The target is a YHS domain-containing protein from Alphaproteobacteria.

Target sequence: MNKSLLLGAALAALMGAVQLTPSVALAYDVTSASPVNVDAQGVGLRGYDPVAYFTEGAPAVGNSDFSAEHEGATYWFASAGNRDAFVAEPDRYAPAYGGFCQTGAVFEKKLDGDPELWRIGDDGRLFLYISVEARDAFLSDLPGNTTAADANWPLIENRAPQDLN

Starting minibinder: SEKKKYMRLFDKWFEAQEKVKEEKEKGIRNIEAIKNLLESGLELVEVYKESGIKYPSMLDYAIESTEKEIQ

Predicted complex (target, then binder):
């Protein structure tokens, strides 16, 4: 039964890796009423560095060795310097709308924000989007959509995504 | 309420967008899915109008983009 033993061992290892590894942290929880988009460990922005968008003009994956907490989220940073910048001015760097999709707020929805789909607005806020299509649509009327998103956010920020029906 | 109606139609429209996106990523151009996406967007605009709520101009942008994909 040599082939069956080898196949069984390979399948068990693959299934074991999926089952025994810590699950990939799902940043987006439709059942959570939290105003911040965090994973099961409370980490925001899928562990991306919120400061790097401002200093590097690009997303950067953070490191859990450099972390800070702000308003119910833990953020990771690519460097101690970025962590220190965040601690000094957390409201400057924390993502707007708790790190949920800015376009979703226009429709009174809390949609996941992708750290790779971002923009720094004219007011200096970091925005995230669920898709390229959502970002492009938002940019089609930047002043009007920003006004609508900002008006809606206080109405929905403490609601679970699944309850926005 | 009128507010809940457009929120449910947003979900329908969003799901239609996800279907078209998933199929495009597989190299599939599903015309019926793209037409359904267009119809759901137009329906969402109509519900906004019936509610007396000024609808987001981004819907016009999204509908135009969908129309281009049908061509």
């Amino acid at each position: 039964m040599n082939k069956s033993l080898l196949l069984g061992a390979a399948l068990a290892a693959l299934m074991g890796a999926v089952q025994l590894t810590p699950s990939v942290a799902l940043a987006y929880d439709v059942t959570s009423a939290s105003p911040v988009n965090v994973d099961a460990q409370g980490v925001g922005l899928r562990g991306y560095d919120p400061v790097a968008y401002f200093t590097e003009g690009a997303p950067a994956v953070g490191n859990s060795d450099f972390s800070a907490e702000h308003e119910g989220a833990t953020y990771w940073f690519a460097s101690a310097g970025n962590r220190d910048a965040f601690v000094a001015e957390p409201d400057r760097y924390a993502p707007a709308y708790g790190g949920f999709c800015q376009t979703g707020a226009v429709f009174e929805k809390k949609l996941d924000g992708d750290p790779e789909l971002w923009r720094i607005g004219d007011d200096g806020r970091l925005f995230l989007y669920i898709s390229v299509e959502a970002r492009d649509a938002f940019l089609s009327d930047l002043p009007g959509n920003t006004t609508a998103a900002d008006a809606n956010w206080p109405l929905i920020e403490n609601r679970a995504p699944q309850d926005l029906n | 309420s009128e507010k809940k109606k457009y929120m449910r139609l947003f979900d329908k429209w969003f799901e239609a967008q996800e279907k078209v996106k998933e199929e495009k990523e597989k190299g599939i151009r599903n015309i019926e899915a793209i037409k359904n996406l267009l119809e759901s967007g137009l329906e969402l605009v109509e519900v906004y109008k019936e509610s007396g709520i000024k609808y987001p101009s981004m819907l016009d942008y999204a509908i135009e983009s969908t129309e281009k994909e049908i061509q």

All structures and outcomes here come from prediction, with nothing measured at the bench.

## Step 1: F14→A/K21→E

With the starting design as the template, F14→A/K21→E scores far below it. In binder helix 1, F14 packs against the target's I130, while K21 only grazes the target's S131 and E133. The variant has no reliable docked pose. Alanine gives up a hydrophobic ring and glutamate brings a negative charge near E133, so either replacement could be responsible.

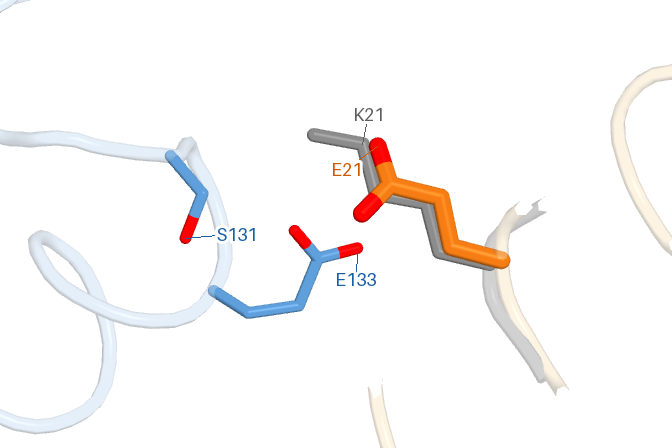
K21→E near target S131 and E133, overlaid on the template's pose, with the old side chain gray, the new one orange and target residues blue. Throughout, dashed lines are the polar contacts of just the one model drawn; the text counts only contacts that most of the models share.

## Step 2: Y48→M/P56→V

The calculation strongly disfavors Y48→M/P56→V. The binder's P56, in the loop before helix 3, rests on target V106 and F107, and Y48 in helix 2 just brushes F107. The variant cannot be placed with confidence. Losing proline's rigidity may loosen the loop, though the loss of the tyrosine ring could matter too.

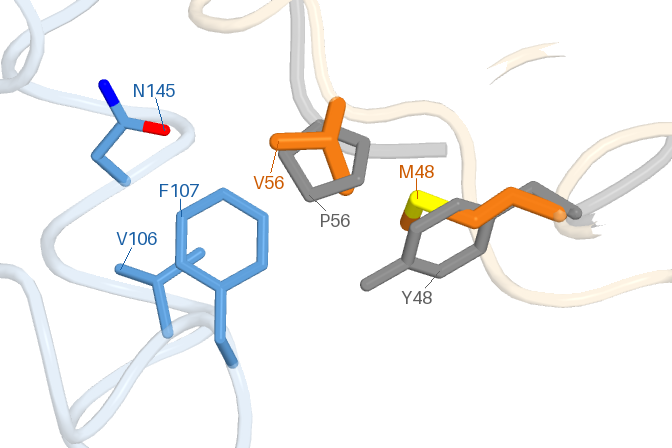
P56→V and Y48→M, laid onto the template's pose, with target V106, F107 and N145.

## Step 3: F10→L/D11→M

Computed binding drops sharply with F10→L/D11→M. On binder helix 1, F10 packs against target F107, K109 and L111, and D11 forms a salt bridge with that same K109. Leucine offers less surface than the ring, and methionine has no charge to pair with lysine. Either loss might explain why no convincing pose emerges.

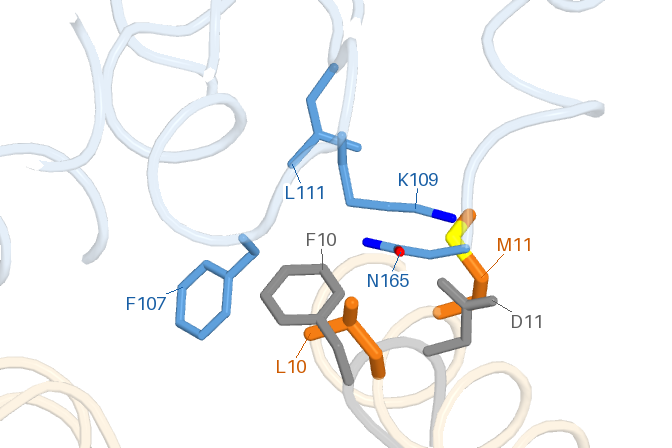
F10→L and D11→M with target F107, K109, L111 and N165.

## Step 4: L37→K

L37→K comes out ahead in the prediction. The leucine in binder helix 2 has no lasting contact with the target, whereas lysine forms a salt bridge with target E133. This charge pair is the likeliest source of the gain. Elsewhere, binder Y48 settles onto target F107, binder M7 loses its backbone hydrogen bond to target K109, and binder E69 ends up near the like-charged E133. The variant becomes the template.

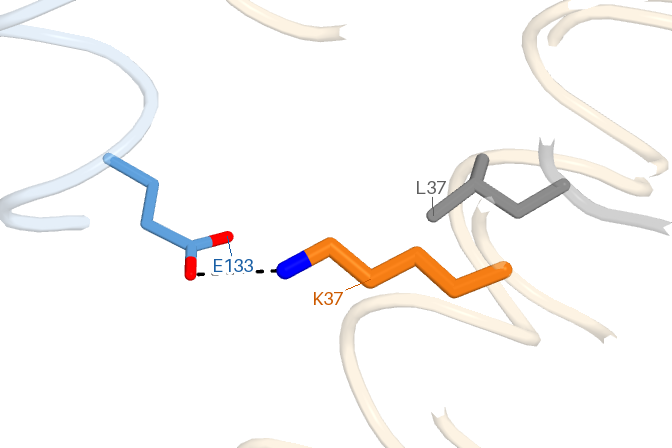
L37→K beside target E133.

## Step 5: F10→Y

F10→Y scores far below the new template. The binder's tyrosine still packs on target F107 and K109, but the contact with L111 is gone, and binder P56 comes off F107. Since the only chemical difference is a hydroxyl, this site appears to need a close, nonpolar fit with little allowance for anything on the tip of the ring.

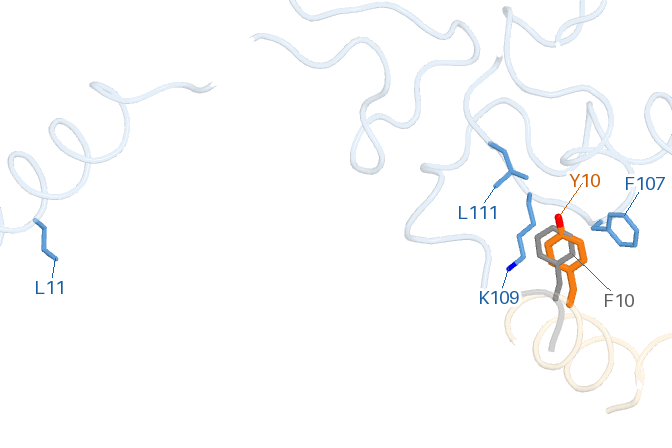
F10→Y with target L11, F107, K109 and L111.

## Step 6: K21→R/S40→T

The calculation favors K21→R/S40→T. Binder position 21 stays at the fringe of the interface, trading light contact with target I130 and S131 for light contact with E133. Arginine is a reasonable neighbor for that acid. Position 40 in helix 2 has no steady target contact either way, and binder Y48 slips off target F107. These contacts do not really explain the gain. Both replacements are carried forward.

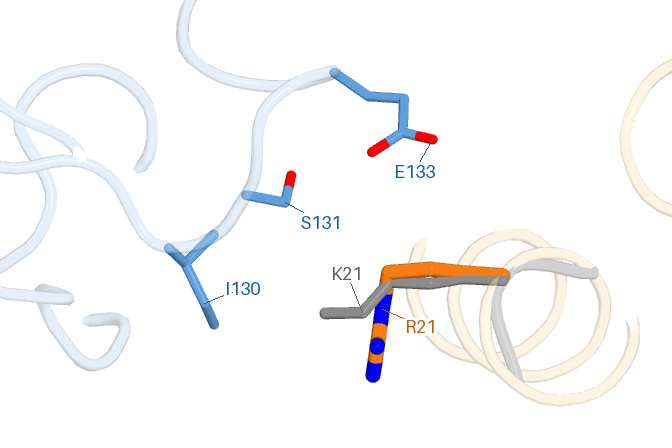
K21→R near target I130, S131 and E133.

## Step 7: G41→I/M58→F

G41→I/M58→F falls far behind in the prediction. In the starting complex, M58 of binder helix 3 nestles among target T103, V106, F107, A137, F138 and N145. A rigid ring may not fit where flexible methionine does. G41 makes no steady target contact, but isoleucine there could crowd the binder's own helices. With no trustworthy pose, the cause stays open.

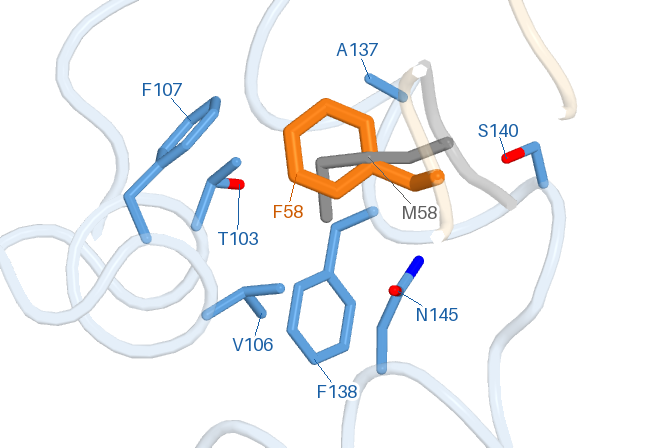
M58→F with target T103, V106, F107, A137, F138, S140 and N145.

## Step 8: D11→E/L59→F

With D11→E/L59→F, computed binding goes down steeply, and the docking becomes uncertain. Binder D11 pairs with target K109, and L59 in helix 3 leans on target F107. Both replacements keep the general chemistry while adding size. The longer acid may misalign the salt bridge, or the ring may crowd F107.

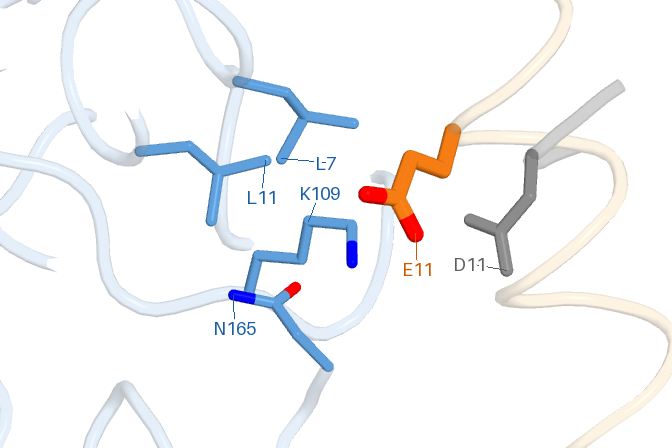
D11→E with target L7, L11, K109 and N165.

## Step 9: W13→Y

W13→Y is heavily disfavored by the calculation, and no dependable pose is found. In the template, W13 of binder helix 1 makes only glancing contact with target F107, too little to explain so large an effect. One possibility is that the tyrosine hydroxyl is poorly accommodated, either near the target or within the binder.

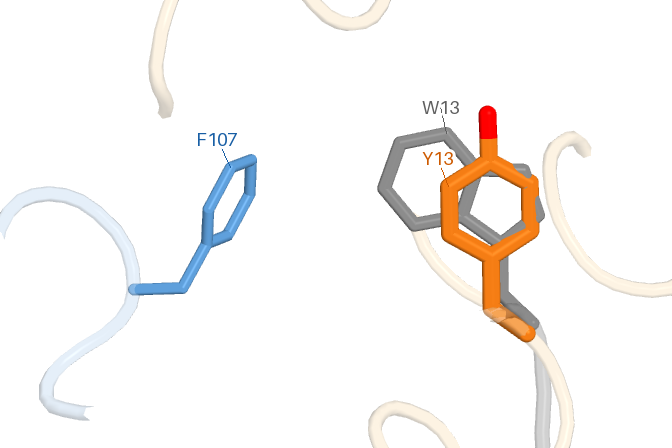
W13→Y beside target F107, overlaid on the template's pose.

## Step 10: F10→D/L59→W

The variant F10→D/L59→W scores far below the template. Binder F10 and L59 both pack on target F107, with F10 also reaching K109 and L111. Aspartate puts a charge into a largely hydrophobic site, and tryptophan needs much more room than leucine. The complex is no longer confidently modelled, and although the F10 change fits the lesson of step 5, it cannot be blamed alone.

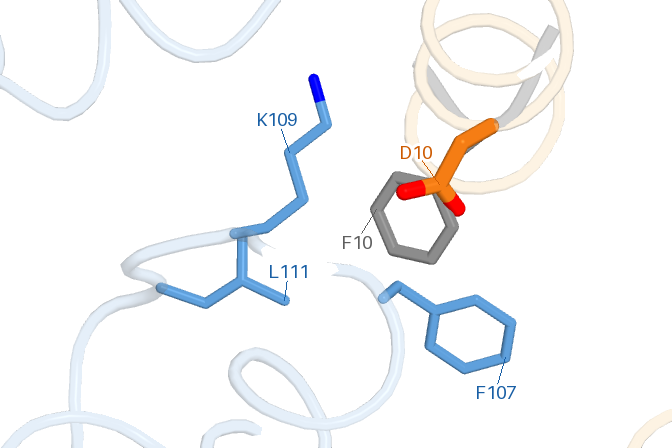
F10→D, laid onto the template's pose, with target F107, K109 and L111.

## Step 11: Y6→M/V47→A

Computed binding goes up with Y6→M/V47→A. Y6 in binder helix 1 hydrogen-bonds to target E108, while methionine keeps no steady target contact. Neither does position 47 in helix 2, before or after. The contacts offer no reason for the gain, but they do suggest that this hydrogen bond is dispensable. The pair joins the template.

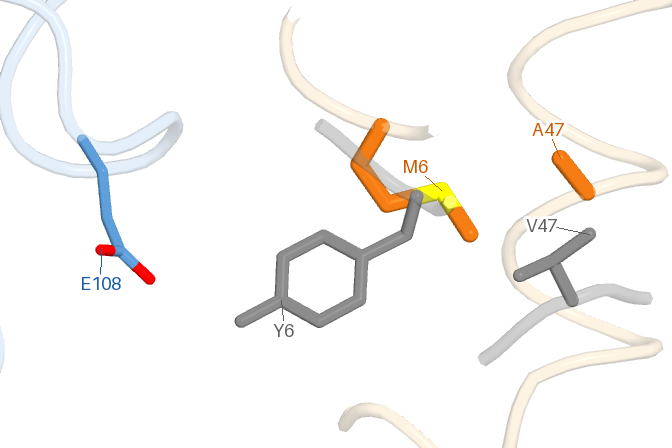
Y6→M and V47→A with target E108.

## Step 12: Y48→F/K49→I

Y48→F/K49→I comes out behind in the prediction. In the current template, binder Y48 is back against target F107, and phenylalanine keeps that packing. Binder L44 now touches F107 too, while position 49 has no regular target contact as either residue. The interface does not account for the decline, which may instead reflect making this stretch of helix 2 less polar.

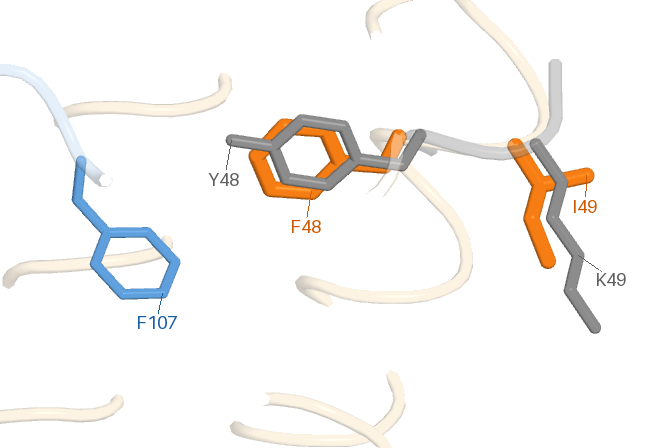
Y48→F and K49→I with target F107.

## Step 13: K37→L/Y61→W

The calculation disfavors K37→L/Y61→W. Returning binder position 37 to leucine removes the salt bridge with target E133. On helix 3, tryptophan covers the same target residues as Y61, namely D136, A137 and S140. Given step 4, the missing charge pair is the leading suspect, though the larger ring is not tested separately.

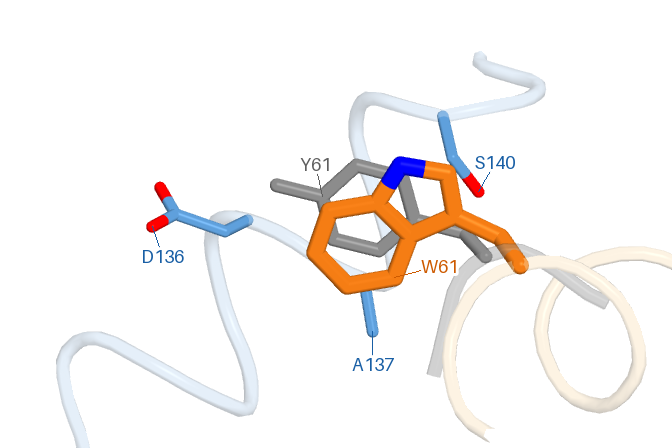
Y61→W against target D136, A137 and S140.

## Step 14: K3→F/Q17→N

K3→F/Q17→N sends computed binding far down. K3, near the start of binder helix 1, packs on target E108 and forms a salt bridge with it, while Q17 only skims target E133. The variant has no reliable pose. Phenylalanine cannot replace the charge pair, and asparagine is less comfortable in a helix than glutamine, so both may contribute.

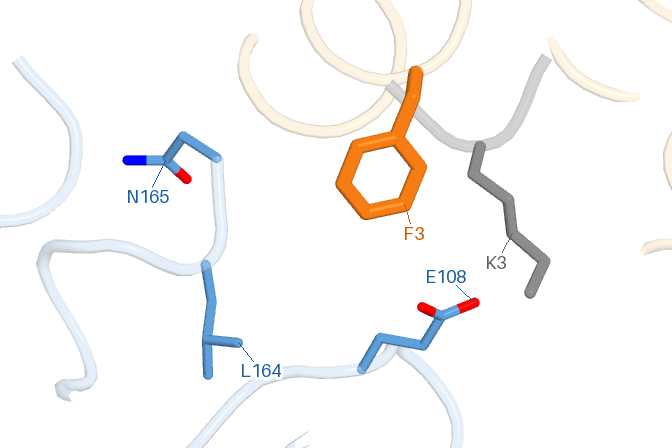
K3→F with target E108, L164 and N165.

## Step 15: Q17→S/A62→L

Q17→S/A62→L scores above the template. Serine in binder helix 1 turns a marginal contact with target E133 into a hydrogen bond. On helix 3, leucine reaches target E133 and A137, where alanine has no steady contact. A small donor plausibly suits the carboxylate, and the longer hydrophobic side chain seems to fill spare room beside it. The credit cannot be divided, and both are kept.

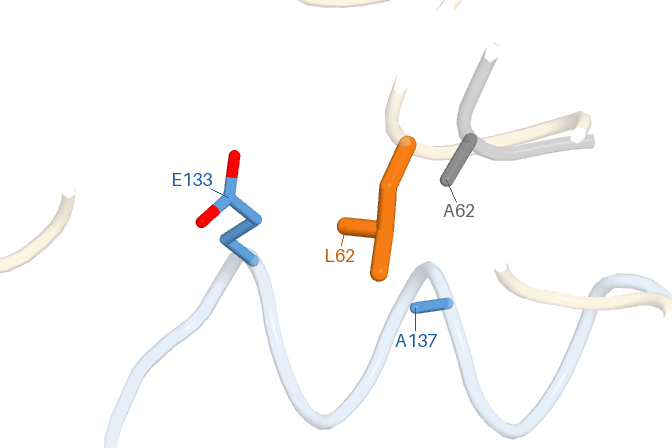
A62→L against target E133 and A137.

## Step 16: W13→F/S65→T

W13→F/S65→T comes out about level in the prediction, so the template stays. Binder W13 now lightly touches target E133, and phenylalanine lets that contact go. Position 65 in helix 3 has no steady target contact either way. Binder S17 also loses its hydrogen bond to E133, at no evident net cost. The drop with tyrosine in step 9 may therefore owe more to the hydroxyl than to the smaller ring, although the templates differ.

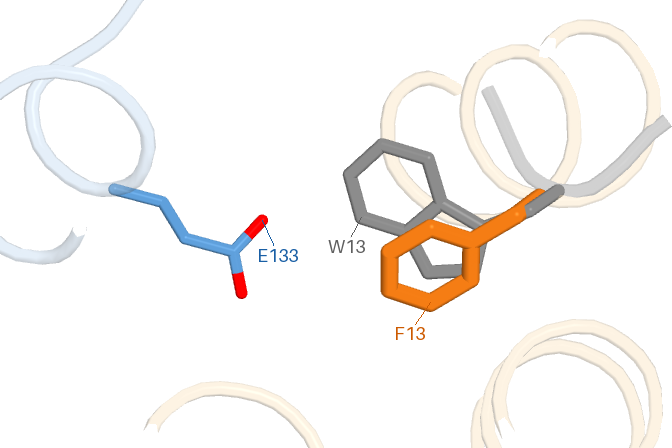
W13→F near target E133.

## Step 17: M7→F/E15→F

Computed binding is essentially unchanged by M7→F/E15→F. Phenylalanine at binder position 7 packs on the same target residues as methionine: E108, K109, L164 and N165. Further along helix 1, position 15 loses a faint contact with the target's L7, and the overall pose shifts. The extra aromatic surface brings no apparent benefit, and the pair is not adopted.

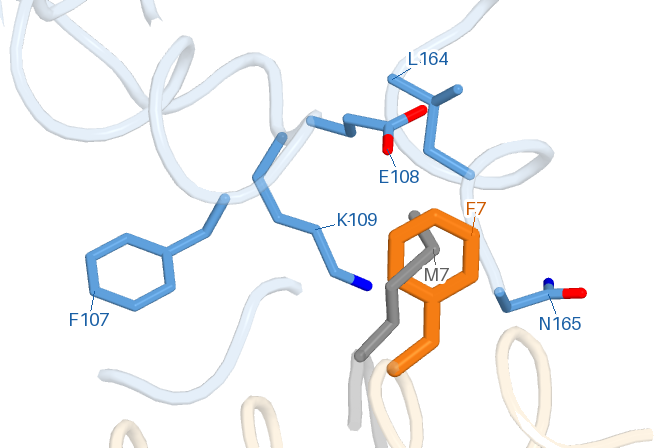
M7→F with target F107, E108, K109, L164 and N165.

## Step 18: W13→F/K37→L

W13→F/K37→L scores below the template. Target E133 loses its salt bridge with binder K37, its light contact with W13, its hydrogen bond from S17 and its packing against L62. Binder K3 also stops packing on target E108, while binder P56 gains contact with target V106. Because W13→F is part of a neutral pair in step 16, the evidence again points to the missing lysine.

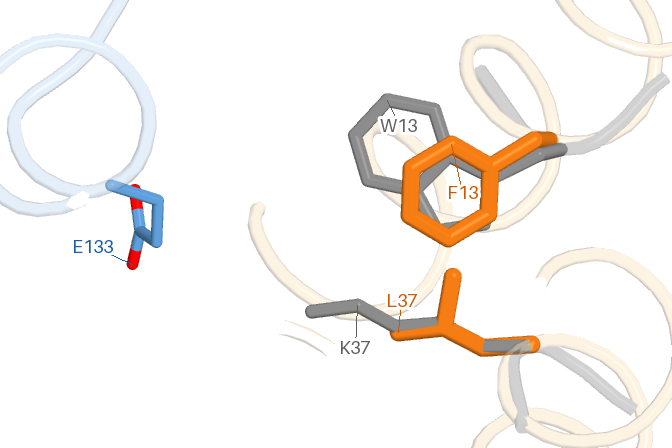
K37→L and W13→F with target E133.

## The final design

The best design is the template from step 15, which carries Y6→M/Q17→S/K21→R/L37→K/S40→T/V47→A/A62→L. It scores far above the starting design, and its interface is predicted with confidence.

Final sequence: SEKKKMMRLFDKWFEASEKVREEKEKGIRNIEAIKNKLETGLELVEAYKESGIKYPSMLDYLIESTEKEIQ

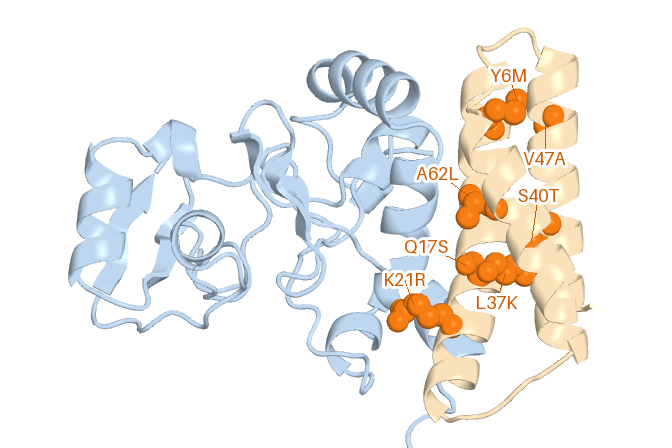
The final complex, with the target pale blue, the binder pale orange and side chains that differ from the start as orange spheres.

## What this target wants

The predictions favor a close hydrophobic fit around target F107, supplied by binder F10, P56, M58 and L59. The evidence is firmest for phenylalanine at position 10, where even an added hydroxyl is very costly. Binder F14 extends the packing to target L111 and I130, and Y61 and L62 cover the area around target A137. Position 7 appears to accept methionine or phenylalanine against target L164 and N165.

Around that center, the predictions favor complementary charges: binder K3 for target E108, D11 for K109 and, best supported, K37 for E133. A small hydrogen-bond donor at binder position 17 also suits E133, although that bond does not look essential, and R21 rests on nearby target S131. Binder S57 adds a hydrogen bond to target D141. Binder E69 remains close to the like-charged E133, and no step tests a replacement there.

The clearest things to avoid are tyrosine at binder positions 10 and 13 and leucine in place of K37. Variants that enlarge M58 or L59, shrink F14, or replace K3, D11 or P56 also fall far behind in the prediction, but each carries a second replacement, so those warnings are less certain.